# Antibody variants against basic blue protein

The target was basic blue protein: MAQGSGSASQAKFWVALLFCFLVFWENVDAATYTVGGSNGWTFNMATWPRGKRFRAGDTLFFKYDATIHNVVAVNRGGYRSCITPAGAKVYKSGKDEVKLGKGMNYFICNIAGHCESGMKIAINAV

The starting antibody Fv, numbered sequentially along its heavy (H:) and light (L:) chains, was: VH: QVQLVQSGAEVKKPGASVKVSCKASGYTFTHPRMNWMRQAPGQGLEWMGWIITNNGFTKYADKFQGRVTFTLDTSISTAYMELSRLRSDDTAVYYCARGGKGGIHLAYWGQGTLVTVSS VL: DVVMTQSPLSLPVTLGQPASISCRSSQSLLNSNGNNMLHWYLQKPGQSPQLLIYKASNRYSGVPDRFSGSGSGTDFTLKISRVEAEDVGVYYCMQTVTKTLTFGQGTKLEIK

Computed backbone of the complex, before any changes:
């Protein structure tokens, strides 16, 4: 019975450990952002994304009073003009988790006057 | 508690302008929309428009578009409504009002400012 | 643009009796969250309007429980179970489903 099998087993163990570490490291890169930080999803949100680097697959957490606000995923026109496109996804639970797609992601509150009051964000996820 | 304190009554001649102030005090969260309404003698409430106190954006009711201007002086927590080219049918009590934390339903009202337009 | 129609416009009521005021809108007041954005105000003589009911059925803080609101879509009702002398004034419905705010014509409640 060869003693060399112990050496090959140790190498496979270290390769497996390195692989688990690399898989763990990639999962740590996916991040969750609380929109608006401690203030949550509220008015004057357009500047909140500044200084943050977003990636496709990152999650936005929208926390808000569901009796007065919502979250609507919109296109660029909807963001600019505060108009909800037909068939737009509406979130209204007050604690919504939304995964970012690659490229531009736009969100507004479509309760009358809220988007115009700065309850809107535009996020580029790379 | 939020208080909205408006400027005093005014008497104006037709063709003049009037500027009504609305000062917020009593420090608590309020909705950023400041609304302006008026009420002619014996008549109902009429919405004139709103201004967003955070960014100065305005919406004017179509009836007043071109005659009304809303402005802010954030250093003294004061909003202004100016109505130009006054007519006798602009005689009314003018109100500012805004919502609170619970939404845009107008929870806080100023005491009203009587503007009388007469020759 | 949303037209709000109140009835009756004049409401004489015997003290201690119930009162009911109707408000009808030209379009649905239901928003994307499923809330009816219809609110009721009382303007007592010589005073500014005060909020009574918001989102059709929610009593504002400090409003007596004899006031109640109901309805959905385009048809709404304010009820006072037992009218008191302090309830005298003009009642308005108002909508916030659109960017423009509109009021009903008002209902003048008087003790007869």
């Amino acid at each position: 019975m060869a003693q060399g099998s112990g050496s090959a087993s140790q190498a496979k163990f270290w390769v497996a450990l390195l692989f688990c570490f690399l898989v763990f490291w990639e999962n740590v890169d996916a991040a969750t952002y609380t929109v608006g930080g401690s203030n949550g999803w509220t008015f004057n949100m357009a500047t909140w994304p500044r200084g943050k680097r977003f990636r496709a697959g990152d999650t936005l957490f929208f926390k808000y009073d569901a009796t007065i606000h919502n979250v609507v995923a919109v296109n660029r026109g909807g963001y600019r003009s505060c108009i909800t496109p037909a068939g737009a996804k509406v979130y209204k639970s007050g604690k919504d988790e939304v995964k970012l797609g690659k490229g531009m992601n736009y969100f507004i509150c479509n309760i009358a006057g809220h988007c115009e009051s700065g309850m809107k964000i535009a996020i580029n996820a790379v | 508690q939020v208080q909205l304190v408006q400027s005093g009554a005014e008497v104006k001649k037709p063709g003049a302008s009037v500027k009504v102030s609305c000062k917020a005090s009593g420090y608590t969260f309020t909705h950023p929309r400041m609304n302006w309404m008026r009420q002619a003698p014996g008549q109902g409430l009429e919405w004139m428009g709103w201004i967003i106190t955070n960014n100065g954006f305005t919406k004017y009711a179509d009836k007043f578009q071109g005659r009304v201007t809303f402005t802010l002086d954030t250093s003294i927590s004061t909003a202004y409504m100016e109505l130009s080219r006054l007519r006798s049918d602009d005689t009314a009590v003018y109100y500012c009002a805004r919502g609170g934390k619970g939404g845009i339903h107008l929870a806080y009202w100023g005491q009203g400012t009587l503007v009388t337009v007469s020759s | 643009d949303v037209v709000m129609t109140q009835s009756p416009l004049s409401l004489p009521v015997t003290l201690g009796q119930p009162a009911s005021i109707s408000c009808r809108s030209s379009q649905s007041l239901l928003n994307s969250n499923g809330n009816n954005m219809l609110h009721w105000y009382l303007q007592k003589p010589g005073q500014s309007p005060q909020l009574l009911i918001y989102k059709a059925s929610n009593r504002y803080s400090g409003v007596p429980d004899r006031f109640s609101g109901s309805g959905s879509g385009t048809d709404f009702t304010l009820k006072i179970s037992r009218v008191e002398a302090e309830d005298v004034g003009v009642y308005y419905c108002m909508q916030t489903v659109t960017k423009t705010l509109t009021f009903g014509q008002g209902t003048k409640l008087e003790i007869k």

All structures and binding outcomes described here were computed by a prediction model, not measured.

## CDR-H2 and the third loop of each chain

The first trial changed H:Asn54 to Thr in CDR-H2, and predicted binding stayed about the same. Asparagine had only grazed the target's Phe43 and Asn44, and threonine grazed Asn44 alone, so little was at stake. The starting design remained the template, the best design so far and the basis for the next trial.

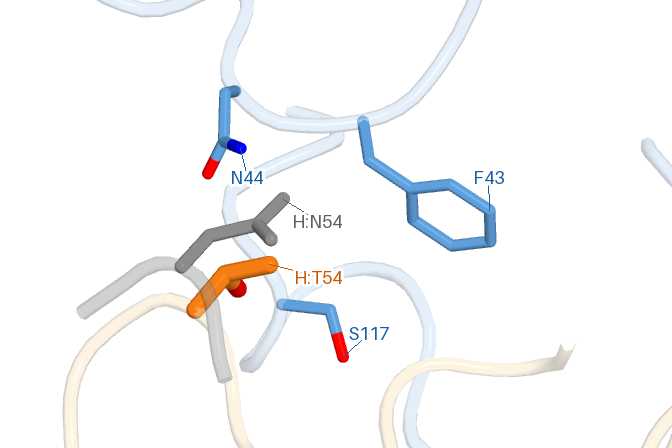
H:Asn54 to Thr, with the old side chain in gray, the new one in orange, and target Phe43, Asn44 and Ser117 in blue. The close-ups each come from a single predicted structure, whose polar contacts are dashed; the text goes by what most predictions agree on, which may be fewer bonds.

Changing L:Lys99 to Gln in CDR-L3 weakened predicted binding. Lysine had rested against the target's Glu116 and formed a salt bridge with it, which neutral glutamine cannot do. The lost charge was a plausible cause, although the model could not place this variant reliably. Lysine stayed.

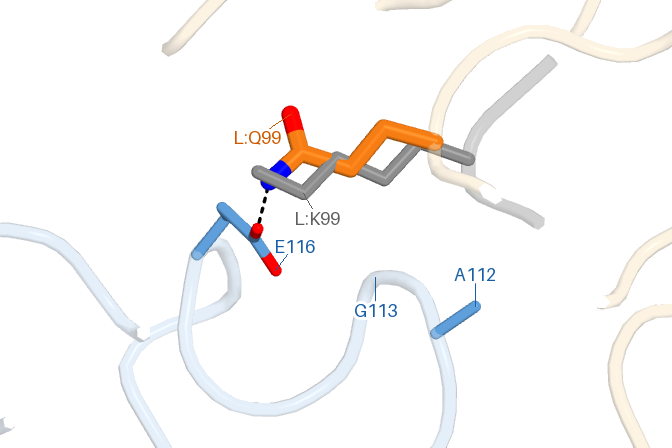
L:Lys99 to Gln, beside target Ala112, Gly113 and Glu116.

The next trial paired H:Ile52 to Ser in CDR-H2 with H:Gly102 to Val in CDR-H3, and predicted affinity increased greatly. Serine preserved isoleucine's packing against the target's Ser117 and added a hydrogen bond, a natural match between two small polar residues. Where glycine had merely brushed the target's Ile68, valine gave both Ile68 and Phe43 a nonpolar surface to lean on.

Elsewhere, H:Arg33 and H:Trp50 settled against the target's Gly113, and H:Asn55 gained a hydrogen bond to the backbone of its Glu116, while L:Asn33 stopped packing against its Asn70. Neither replacement was tested alone, so the credit could not be divided. Both entered the template.

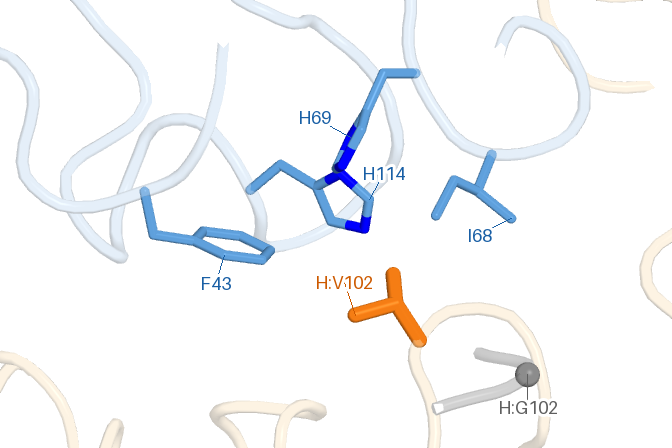
H:Gly102 to Val near target Phe43 and Ile68, with the old binder laid onto the new pose.

## CDR-L1 and the heavy-chain loops

With L:Asn31 to Trp and L:Asn33 to His, both in CDR-L1, the antibody was far less likely to bind, by the model. L:Asn31 had only skimmed the target's Ile111, but L:Asn33 had formed hydrogen bonds to its Asn70 and to the backbone of its Ala66 and His69. Larger rings may have disrupted this polar network, though no dependable structure emerged to show it. Neither replacement was kept.

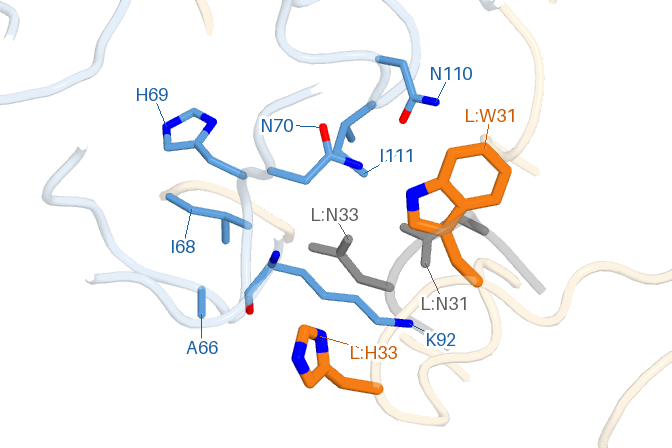
L:Asn31 to Trp and L:Asn33 to His, overlaid on the template's pose near target Ala66, His69, Asn70 and Ile111.

Between those positions, L:Ser32 to His scored far below the template. Serine had made a hydrogen bond to the target's Asn110 and another, through its own backbone, to the target's Lys92. The variant's placement was uncertain, but such a drop from one replacement suggested that a ring could not stand in for the small hydroxyl. Serine was retained.

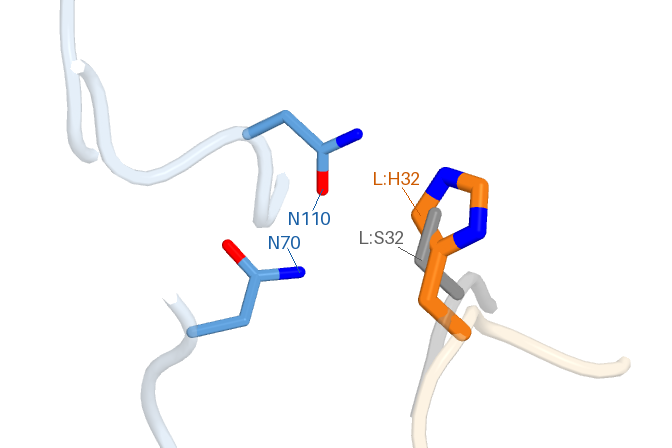
L:Ser32 to His, overlaid on the template's pose beside target Asn70 and Asn110.

Combining H:Val102 to Met with L:Ser32 to Asp made predicted binding much weaker, and the pair was dropped. Methionine may have been too long for valine's place against the target's Phe43 and Ile68. Aspartate brought a charge and removed a hydrogen bond donor beside the target's Asn110. Either could have been responsible, and the model gave no trustworthy arrangement to inspect.

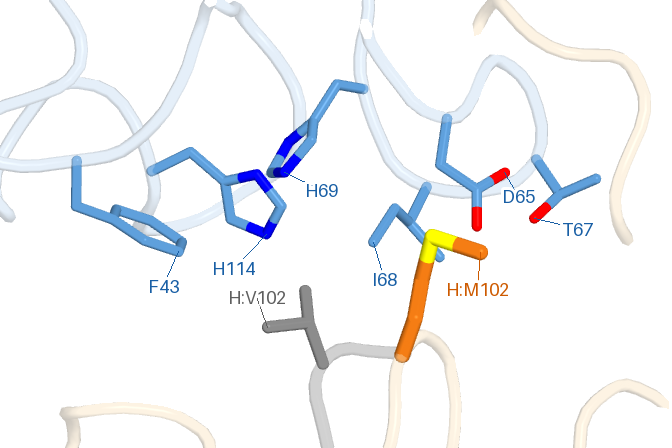
H:Val102 to Met, overlaid on the template's pose near target Phe43, Ile68 and His114.

Predicted affinity also decreased sharply with H:Gly103 to Arg in CDR-H3. Glycine had scarcely reached the target's Ile68, and the variant had no well-defined pose, so contacts did not explain the loss. A long, charged side chain may have lacked room, or the loop may have needed glycine's backbone flexibility. The template was unchanged.

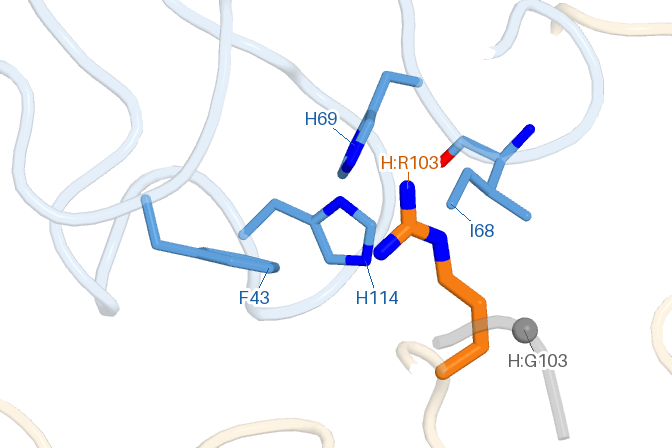
H:Gly103 to Arg, overlaid on the template's pose near target Phe43, Ile68, His69 and His114.

A trial of H:Asn54 to His together with L:Asn35 to Lys scored far below the template and was set aside. By this stage H:Asn54 lay against the target's Asn44, and L:Asn35, in CDR-L1, formed a hydrogen bond to the backbone of its Thr67. Larger side chains could have disturbed either contact, but the variant's structure was too uncertain to tell.

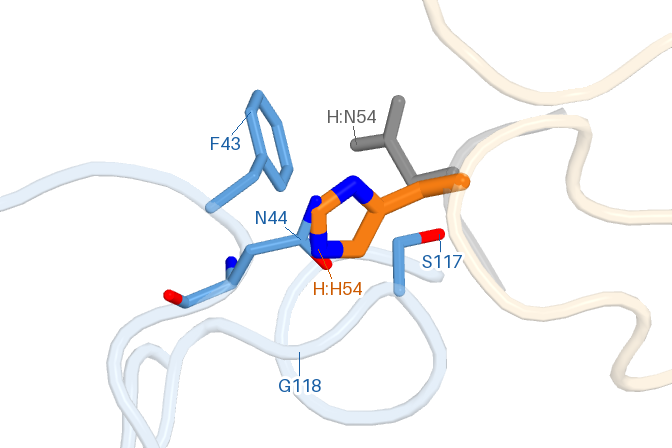
H:Asn54 to His, overlaid on the template's pose near target Phe43, Asn44 and Ser117.

## Around the target's Gly113

Changing H:Arg33 to Phe in CDR-H1 strengthened predicted binding. Arginine had packed against only the target's Gly113, whereas phenylalanine covered Gly113, His114 and Ser117. Glycine leaves its backbone exposed, and a flat, uncharged ring probably suited that surface better than a flexible, charged chain. Phenylalanine joined the template, even though H:Asn54 lost its packing with the target's Asn44 and L:Asn35 its hydrogen bond to the target's Thr67.

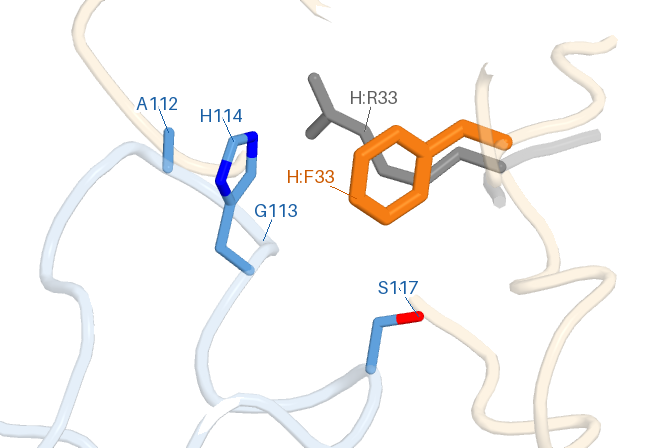
H:Arg33 to Phe, with target Ala112, Gly113, His114 and Ser117.

Next came H:Trp50 to Arg in CDR-H2 and L:Thr98 to Asn in CDR-L3, for which predicted affinity was lower. Tryptophan had lain against the target's Gly113, but arginine only skirted Ala112 and Gly113. Either residue at L:98 just grazed the target's Ala112, making the lost ring the likelier cause. New hydrogen bonds from H:Asn54 to the target's Asn44 and the backbone of its Ser117 apparently did not compensate, and the template stood.

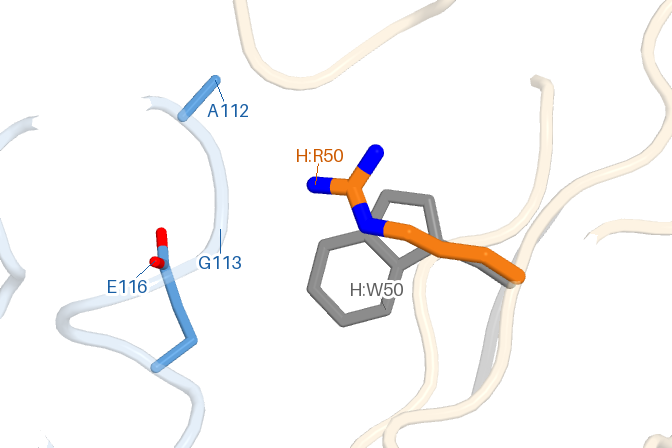
H:Trp50 to Arg, with target Ala112, Gly113 and Glu116.

On its own, L:Thr98 to Gln scored about level with the template. The longer amide made the same faint contact with the target's Ala112, as might be expected at the rim of an interface. Threonine stayed.

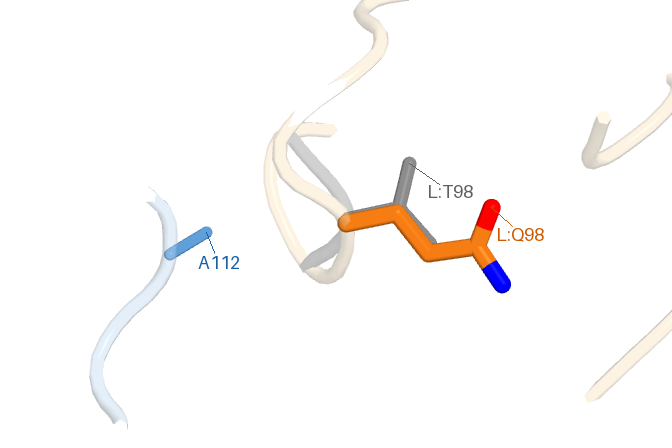
L:Thr98 to Gln, beside target Ala112.

## Along the target's His114, Glu116 and Ser117

Predicted affinity increased when H:His31 to Tyr in CDR-H1 was combined with H:Phe57 to Tyr in CDR-H2. Histidine had engaged the target's Phe43 and His114 in the starting design but no longer held a consistent contact. H:Tyr31 packed against both and formed a hydrogen bond to His114, perhaps helped by its longer reach. At H:57, both rings rested against the target's Glu116.

H:Phe33 also gained packing with the target's Phe43, while H:Val102 stopped packing against its Ile68 and L:Lys99 against its Glu116, though the salt bridge survived. The contacts pointed toward H:Tyr31, but no trial separated the two replacements. Both were carried forward.

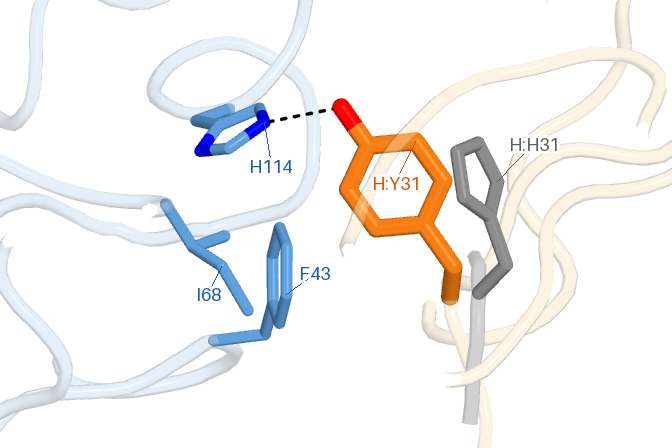
H:His31 to Tyr, with target Phe43, Ile68 and His114.

The pairing of H:Phe33 to His and H:Lys101 to Leu was less likely to bind, by the model. Histidine still lay against the target's Gly113 and made hydrogen bonds to that residue's backbone and to Ser117. However, it gave up packing with the target's Phe43, His114 and Ser117, and H:Ser52 also lost its packing with Ser117. In CDR-H3, leucine brushed the target's Ile68 just as lysine had. Broad ring contact seemed worth more here than extra hydrogen bonds, and neither replacement was kept.

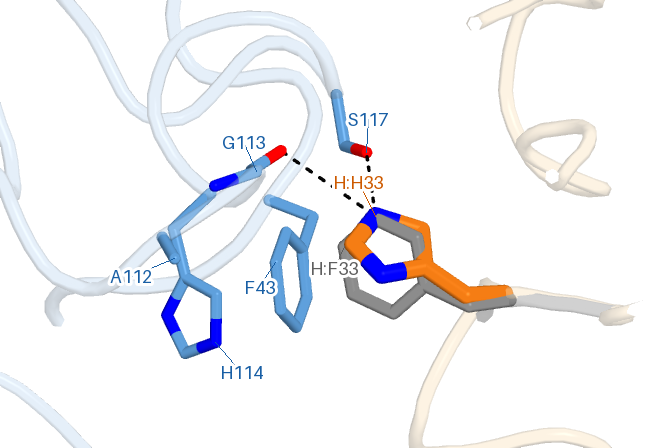
H:Phe33 to His, with target Phe43, Gly113, His114 and Ser117.

L:Lys99 to Tyr gave weaker predicted binding. The ring spread across the target's Ala112, Gly113 and Glu116, but the salt bridge disappeared, along with the packing of H:Ser52 against the target's Ser117. Taken with the earlier glutamine trial, this suggested that charge mattered more than contact area at this position. The template kept its lysine.

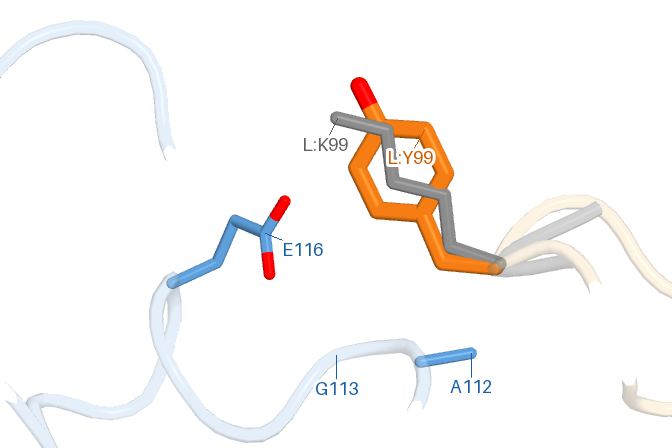
L:Lys99 to Tyr, with target Ala112, Gly113 and Glu116.

Changing L:Thr98 to Ser left predicted affinity essentially unchanged, and it was not adopted. Like threonine and glutamine, serine hardly reached the target's Ala112, so the size of a polar side chain here appeared to matter little.

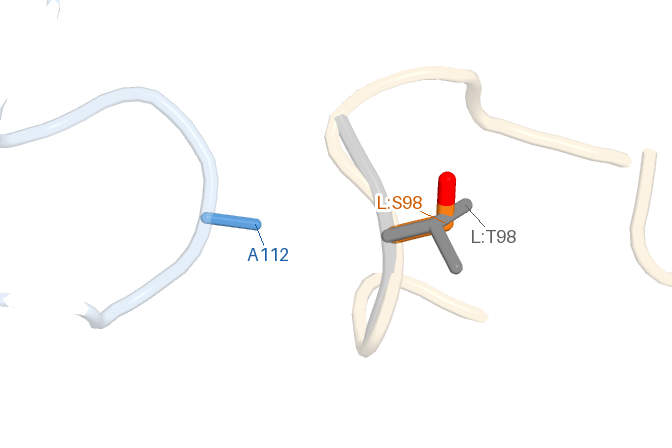
L:Thr98 to Ser, beside target Ala112.

Two CDR-H2 replacements, H:Trp50 to Arg and H:Ser52 to Leu, together scored below the template and were discarded. Arginine lost tryptophan's contact with the target's Gly113 and only grazed Glu116. Leucine pressed against the target's Glu116 and Ser117 but had no hydroxyl to maintain serine's hydrogen bond.

Their neighbors' contacts shifted too. H:Phe33 and H:Asn55 lost packing with the target's Ser117, and H:Tyr57 with its Glu116. In exchange, L:Lys99 regained packing with that glutamate, and H:Asn54 formed hydrogen bonds to the target's Asn44 and the backbone of its Ser117. Both variants carrying H:Arg50 had lower predicted affinity, though each included a second replacement.

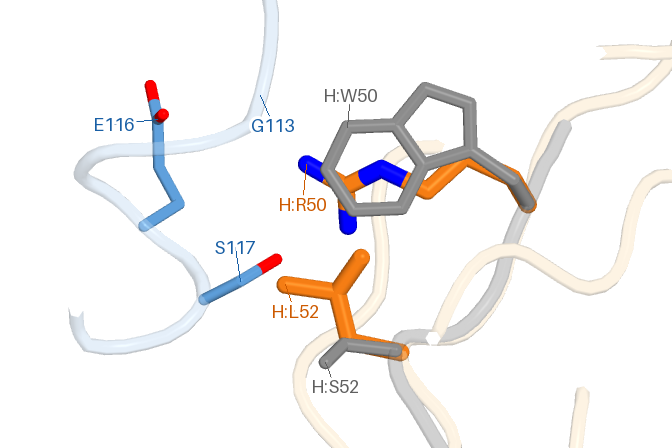
H:Trp50 to Arg and H:Ser52 to Leu, with target Gly113, Glu116 and Ser117.

## The whole interface

The best design combined H:His31 to Tyr, H:Arg33 to Phe, H:Ile52 to Ser, H:Phe57 to Tyr and H:Gly102 to Val with the original light chain. Its predicted binding was far stronger than that of the start, and its interface was modelled with confidence.

Its sequence was: VH: QVQLVQSGAEVKKPGASVKVSCKASGYTFTYPFMNWMRQAPGQGLEWMGWISTNNGYTKYADKFQGRVTFTLDTSISTAYMELSRLRSDDTAVYYCARGGKVGIHLAYWGQGTLVTVSS VL: DVVMTQSPLSLPVTLGQPASISCRSSQSLLNSNGNNMLHWYLQKPGQSPQLLIYKASNRYSGVPDRFSGSGSGTDFTLKISRVEAEDVGVYYCMQTVTKTLTFGQGTKLEIK

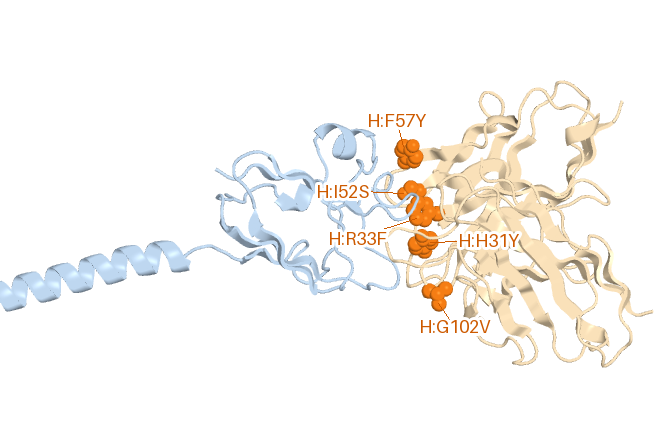
The final complex, with the target in pale blue, the binder in pale orange and side chains that differ from the start as orange spheres.

The predictions favored aromatic rings over the target's loops: H:Tyr31 and H:Phe33 against Phe43 and His114, H:Phe33 and H:Trp50 over Gly113, and H:Tyr57 beside Glu116. Around the target's Ser117 they favored small polar residues, H:Ser52 and H:Asn55. H:Val102 arrived with the largest gain but was not among the final contacts, so its own role remained uncertain.

On the light chain, the favored contacts were mainly polar. L:Lys99 supplied a positive charge for the target's Glu116, while L:Ser32, L:Asn33 and L:Lys55 made hydrogen bonds to its Asn110 and its loop from Ala66 to Asn70. Position L:98 tolerated several polar side chains.

The model disfavored a neutral residue at L:99, histidine at L:32 and arginine at H:103. Paired replacements also argued, less directly, against adding bulk elsewhere in CDR-L1 or trading the broad ring contacts at H:33 and H:50 for polar or charged ones.